# Shaping a minibinder for a cyanobacterial nucleotidyltransferase domain

The target is a polymerase beta nucleotidyltransferase domain-containing protein from Cyanobacteriota.

Target sequence: MLTQTTIQQISDRIVDSFHPEKIILFGSYARGEAHHHSDLDLLVIVNTLPPRGQRSAPILKMLAETYTEPIDIVVRSAQTLKDWEQVPGSFAHQVLTEGIVLYDRQKQPA

Starting minibinder, 68 residues: PRPGESDEERVRRKAYERGRMIALAAIAQLKKYGNPPPPSDDELPEVMLFLTQNPPLLIEYLRLIGLA

Computed backbone of the complex, before any changes:
Amino acid sequence: MLTQTTIQQISDRIVDSFHPEKIILFGSYARGEAHHHSDLDLLVIVNTLPPRGQRSAPILKMLAETYTEPIDIVVRSAQTLKDWEQVPGSFAHQVLTEGIVLYDRQKQPA
Amino acid sequence: PRPGESDEERVRRKAYERGRMIALAAIAQLKKYGNPPPPSDDELPEVMLFLTQNPPLLIEYLRLIGLA
Repeated sequence: MLTQTTIQQISDRIVDSFHPEKIILFGSYARGEAHHHSDLDLLVIVNTLPPRGQRSAPILKMLAETYTEPIDIVVRSAQTLKDWEQVPGSFAHQVLTEGIVLYDRQKQPA
Repeated sequence: PRPGESDEERVRRKAYERGRMIALAAIAQLKKYGNPPPPSDDELPEVMLFLTQNPPLLIEYLRLIGLA
């Protein structure tokens, strides 16, 4: 299992290389239900959505240089999440309700 | 991951499950309000992965948005 310290280090590396607006931990790790074989599920929120093929793939490629554990990266625009965050049953609502914020650019010192 | 599942199979399965969640929420909103925002470009590939494997729901979705 990945530790909380390692999960935060993964978030920090994504921030340093890709400069997202927010990173949210979701799935079994966020629910406290993770097992030895659980995926690390991270939602990476950006203001400007990159072209298809340039979203999660570069992040996964960078992380694969260091981590062998299964990591699933979902990239979404802030606008998509805003449109759906109040809709019960949607992916956005579930992740924003159960997720743990690992990084928020708006909460960083100037 | 599941026994015998490759990384590619795991990623596809999770994309299918997210697509299901997004598609069902969109259909429910269309039925209730008639005018929710469409799935965005960042969600559409996963939505279509699910819908193309579930033809009755694909047909229903297309009818709700005026394309069938």

The target's site has an acidic patch (D39, D41, D72), a hydrophobic patch (W84, V87, F91) and a basic patch (R52, R55, R76). The binder's first helix runs from the acidic patch to the hydrophobic one, a loop passes target W84, and the second helix faces the arginines.

All structures and outcomes here are computed, not measured. Each round mutates the best design so far, called the parent.

## Round 1: A26I

Computationally, the binder carrying A26I binds better than the parent. In the first helix, alanine only grazes target W84, whereas isoleucine rests against it. The added hydrophobic contact probably outweighs the loss of binder P37's contact with the same tryptophan. A26I is carried forward.

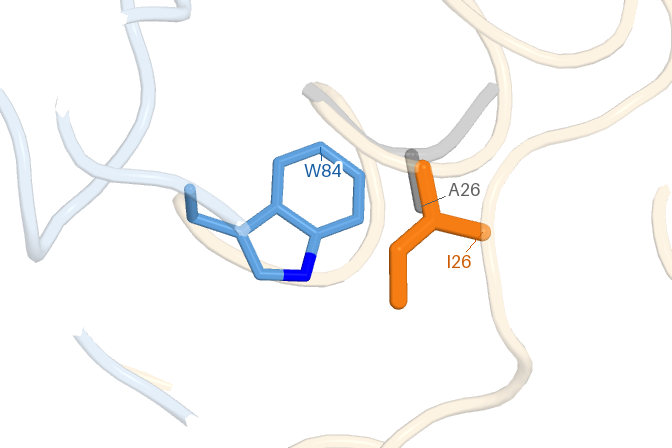
A26I beside target W84, with the old side chain gray, the new one orange and the target blue. In every panel, a dashed line is a polar contact in that particular model; a bond that most other predictions lack is treated as absent in the text.

## Round 2: I26A+E43M+P45D

The predicted effect of I26A+E43M+P45D is stronger binding. In the second helix, position 43 trades a glutamate lying against target R76 and T80 for a methionine against W84. Where proline simply touched target R52, D45 forms a salt bridge. Restored A26 still meets W84, now joined by binder I22 and P37. Both new side chains suit their partners, though neither is tested alone. This becomes the parent.

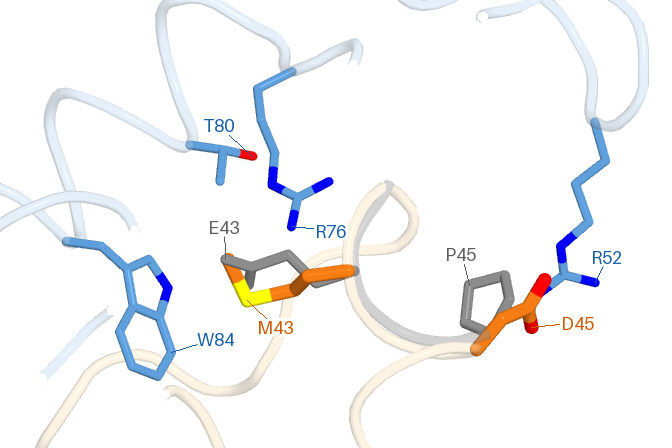
E43M+P45D with target R52, R76, T80 and W84.

## Round 3: D45W

With D45W in place, predicted binding stays about level. The salt bridge to target R52 disappears, and tryptophan finds no lasting partner. Meanwhile, target D72 switches its salt bridge from binder R18 to R10. The charge pair at position 45 seems dispensable, and the parent is unchanged.

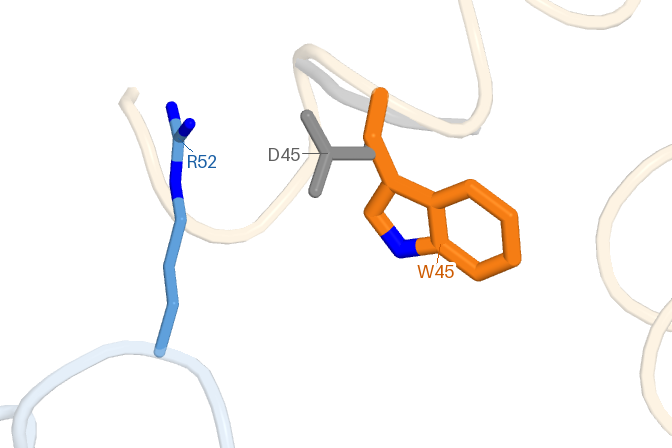
D45W and target R52.

## Round 4: R10K+K14G+Q29I

Introduced into the parent, R10K+K14G+Q29I produces a large predicted loss in binding. The variant cannot be placed reliably, so only the old contacts offer clues. In the first helix, R10 pairs with target D39, K14 bridges target D39, D41 and D72, and Q29 touches target V87. Removing lysine from that acidic cluster is a plausible cause, and glycine may also loosen the helix. The parent stays.

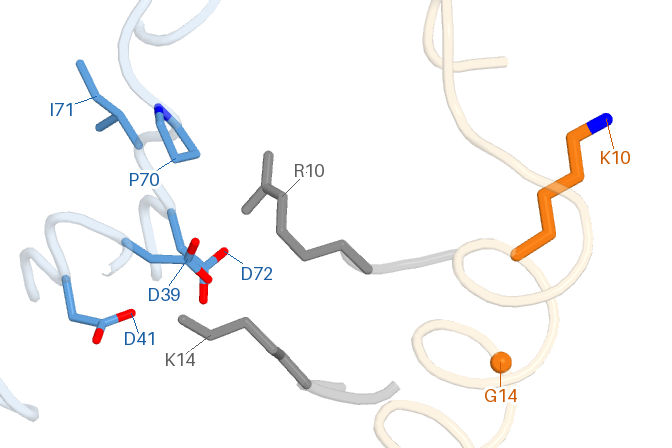
R10K+K14G laid onto the parent's pose, near target D39, D41, P70 and D72.

## Round 5: P1T+R18E+D45H

What P1T+R18E+D45H produces is much weaker modelled binding, with no dependable arrangement of the complex. In the parent, terminal P1 touches target H37, R18 pairs with target D72 while contacting V74 and F91, and D45 pairs with target R52. Glutamate at 18 may repel D72 just as histidine removes the charge facing R52. The variant is dropped.

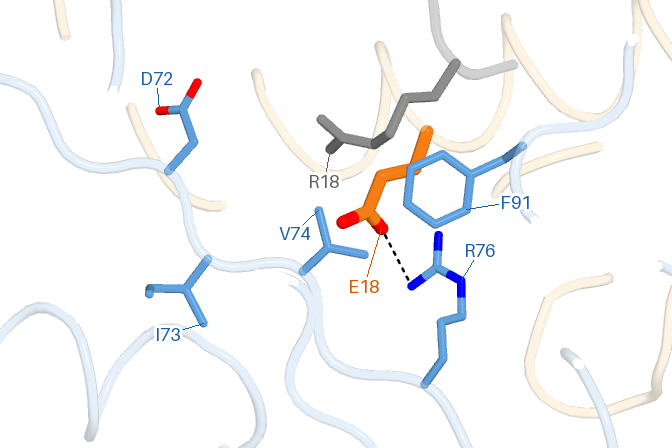
R18E among target D72, V74, R76 and F91.

## Round 6: R10H+I22Y+E46Q

The predicted affinity of R10H+I22Y+E46Q trails far behind the parent's, and its binding geometry is uncertain. Mostly neutral histidine and neutral glutamine replace the salt-bridge partners of target D39 and R76, one on each binder helix. Tyrosine might also crowd target W84 and F91, where I22 sits. These possibilities cannot be separated, and none of the mutations is kept.

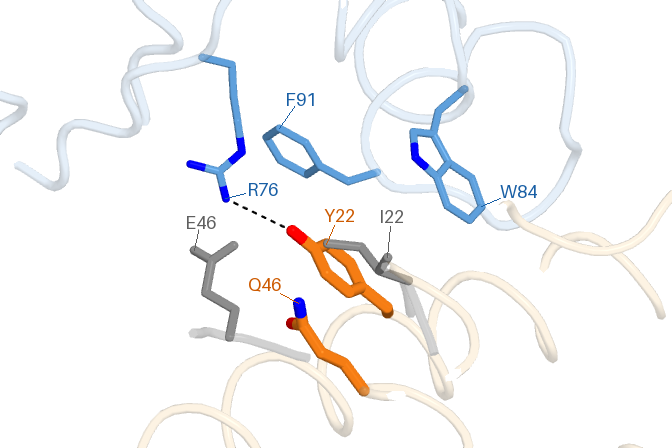
I22Y+E46Q with target R76, W84 and F91.

## Round 7: I22G

Computationally, the binder carrying I22G binds comparably to the parent. Glycine gives up isoleucine's contacts with target W84 and F91, while binder M43 gains target T80 and R10 replaces R18 in bridging target D72. These shifts may compensate, or I22 may contribute little despite its position. The parent keeps isoleucine.

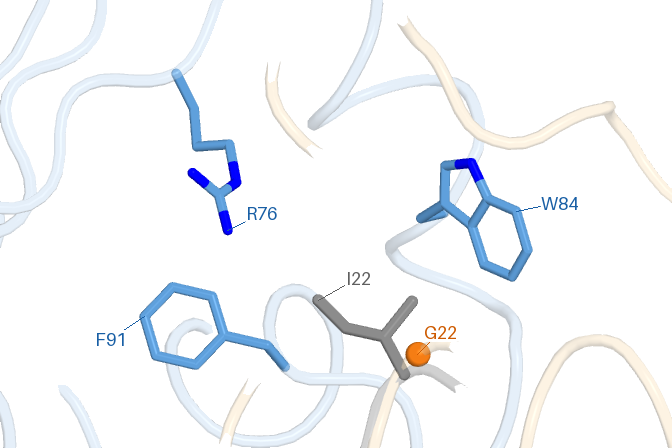
I22G near target R76, W84 and F91.

## Round 8: P1L+K14R+D41T

The predicted effect of P1L+K14R+D41T is weaker binding. R14 retains lysine's salt bridges, and L1 makes a backbone hydrogen bond with target H37. At the start of the second helix, however, replacing binder D41 exchanges salt bridges to target R52 and R55 for a backbone hydrogen bond to R55. That lost charge is the leading suspect, though it is not isolated. The variant is set aside.

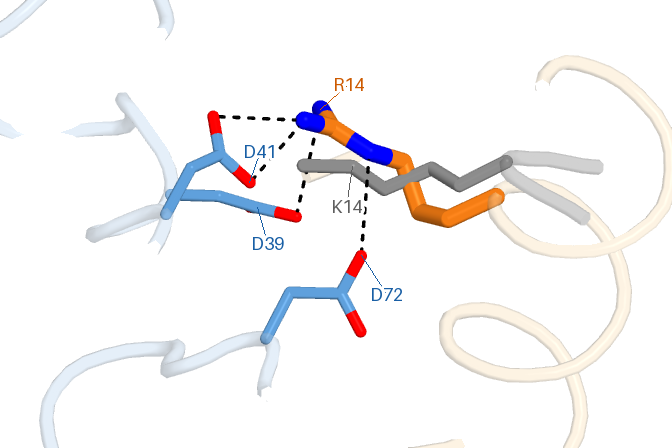
K14R facing target D39, D41 and D72.

## Round 9: K14Y+R18V+M43Y

With K14Y+R18V+M43Y in place, expected binding falls sharply, and no trustworthy pose emerges. The first helix loses positive charges that faced the target's acidic patch, while a rigid ring replaces the flexible methionine beside target W84. Either change could hurt, and the parent stands.

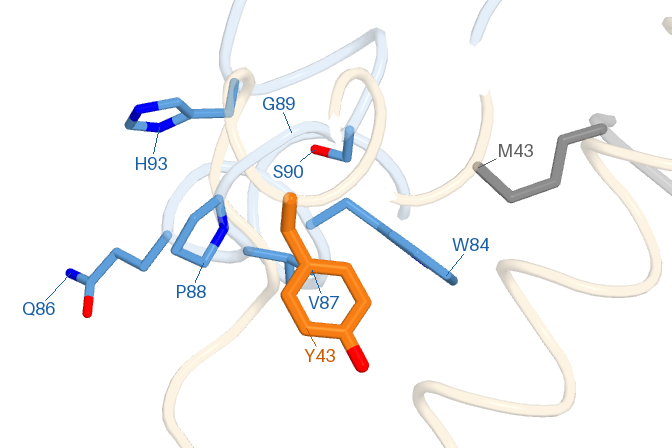
M43Y laid onto the parent's pose, near target W84, V87, G89 and S90.

## Round 10: R10K+M21S+I22L

Introduced into the parent, R10K+M21S+I22L brings a steep computed loss in binding and leaves the pose unresolved. Small, polar serine is unlikely to replace M21 against target F91 and Q94. Leucine reshapes the neighbouring contact with W84 and F91, and lysine has less reach than arginine toward target D39 and P70. The blame cannot be assigned to one mutation, and all are discarded.

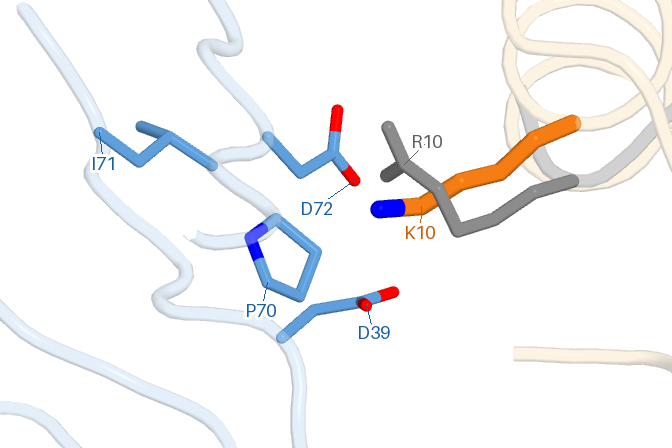
R10K with target D39, P70, I71 and D72.

## Round 11: V11I+P39L

What V11I+P39L produces is tighter predicted binding. In the loop, P39 only brushes target W84, but leucine settles against it, and binder P36 also gains contact. I11, in the first helix, just reaches target L60, where valine had no stable partner. Better coverage of W84 by the loop is the likelier explanation, even though binder I22 leaves W84 and F91. Both mutations are carried forward.

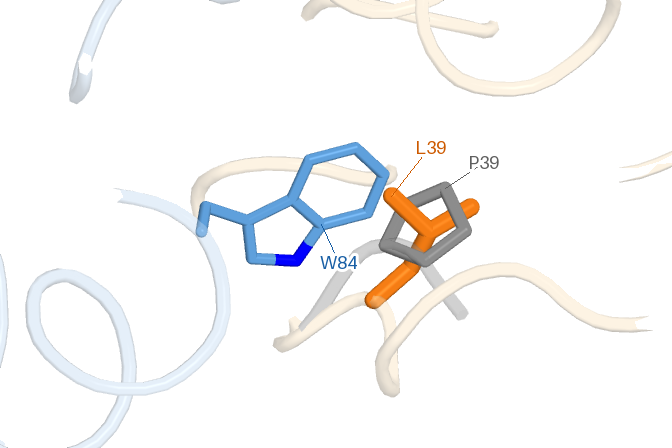
P39L beside target W84.

## Round 12: R18F+P37G

The modelled affinity of R18F+P37G falls far short of the parent's, with no reliable placement on the target. Phenylalanine puts a bulky, uncharged ring near target D72, V74 and F91. Glycine removes a proline lying against target D83, W84 and V87, and probably makes the loop floppier. Either could explain the loss, and the parent remains.

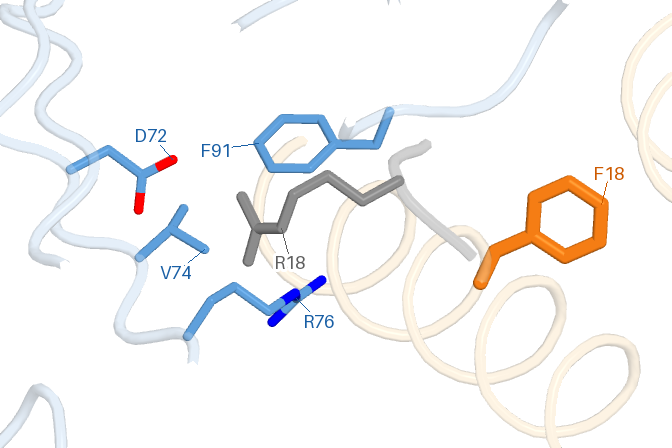
R18F laid onto the parent's pose, with target D72, V74, R76 and F91.

## Round 13: S40D

Computationally, the binder carrying S40D compares favorably with the parent. This loop residue gives up its hydrogen bond to target T80 and lies against target L49 instead. Binder D42 gains contact with target R55, and I22 regains W84. D40 forms no salt bridge itself, so the benefit may come from these adjustments or from extra negative charge near the basic patch. S40D joins the parent.

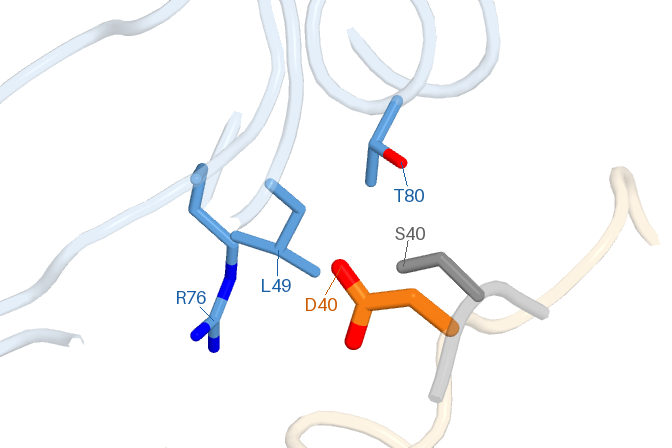
S40D with target L49, R76 and T80.

## Round 14: L44R

The expected effect of L44R is that binding gets neither stronger nor weaker. Neither side chain at this second-helix position holds a contact with the target, which probably explains why a positive charge is tolerated. The parent is unchanged.

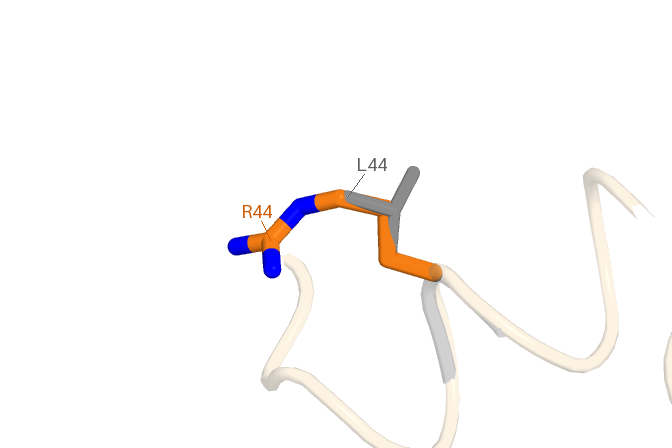
L44R, with no target residue close enough to draw.

## Round 15: A23G+P36A+L44R

With A23G+P36A+L44R in place, predicted binding rises. Positions 23, in the first helix, and 44 make no persistent target contact before or after, and loop position 36 loses its contact with target W84. These direct contacts do not explain the gain. A subtle repositioning might, since binder I22 regains target F91 and binder D41 adds a backbone hydrogen bond with target R52. All three mutations are kept.

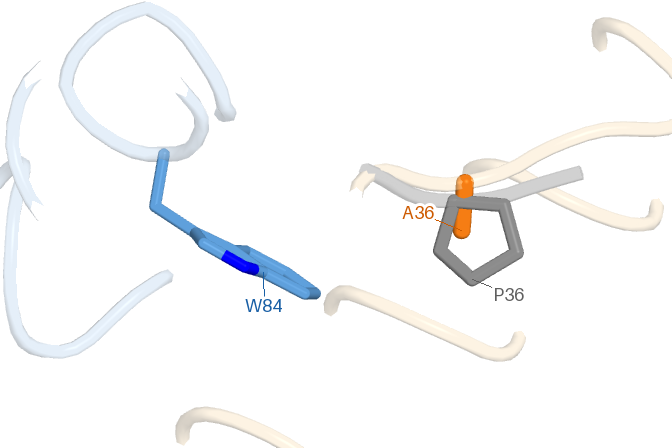
P36A beside target W84.

## Round 16: P1M+R18V

The expected affinity of P1M+R18V roughly equals the parent's. P1 touches target H37, S38 and P70, whereas M1 keeps P70 and makes backbone hydrogen bonds with H37 and D39. Valine at 18 keeps target F91, loses V74 and removes a positive charge beside target R76. In this parent R18 no longer bridges target D72, which may make it easier to replace. Binder R13 also gains a salt bridge to target D39. The parent is retained.

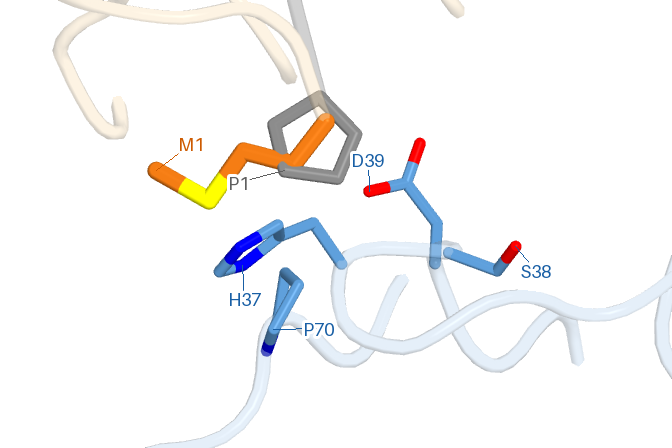
P1M with target H37, S38, D39 and P70.

## What the target wants from a binder

The best design comes from round 15 and carries V11I+A23G+P36A+P39L+S40D+E43M+L44R+P45D. It is predicted to bind far better than the starting design, through a confidently modelled interface.

Final sequence: PRPGESDEERIRRKAYERGRMIGLAAIAQLKKYGNAPPLDDDMRDEVMLFLTQNPPLLIEYLRLIGLA

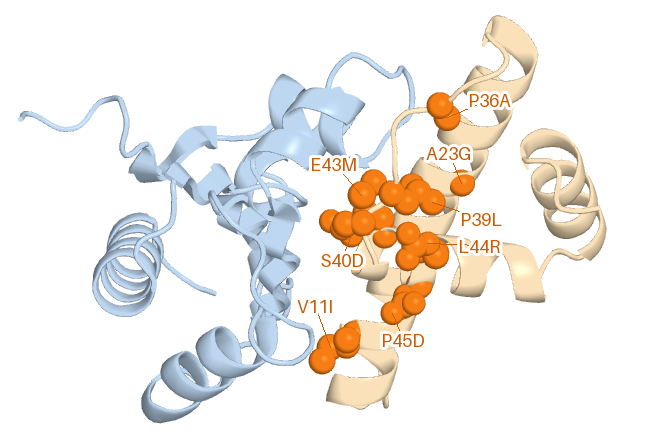
The final complex, with the target pale blue, the binder pale orange and side chains that differ from the start as orange spheres.

Opposite the target's acidic patch, the predictions favor long, positive side chains at binder R10 and K14. Every variant that changes either fares worse, even when charge is conserved, though always alongside other mutations. Binder position 18 accepts valine in one combination, while variants containing glutamate or phenylalanine there do badly.

Around target W84, V87 and F91, the predictions favor nonpolar side chains: binder M21, A26, P37, L39 and M43. Not every contact is essential, since I22 and P36 can each be replaced without a net predicted loss.

Facing target R52, R55 and R76, they favor an acidic stretch. Binder D41, D42, D45 and E46 supply the salt bridges, with D45 apparently dispensable, and aspartate at 40 helps as a single mutation.

The combined mutations suggest what to avoid: stripping complementary charge from either charged patch, making M21 small and polar, or putting glycine at K14 or P37.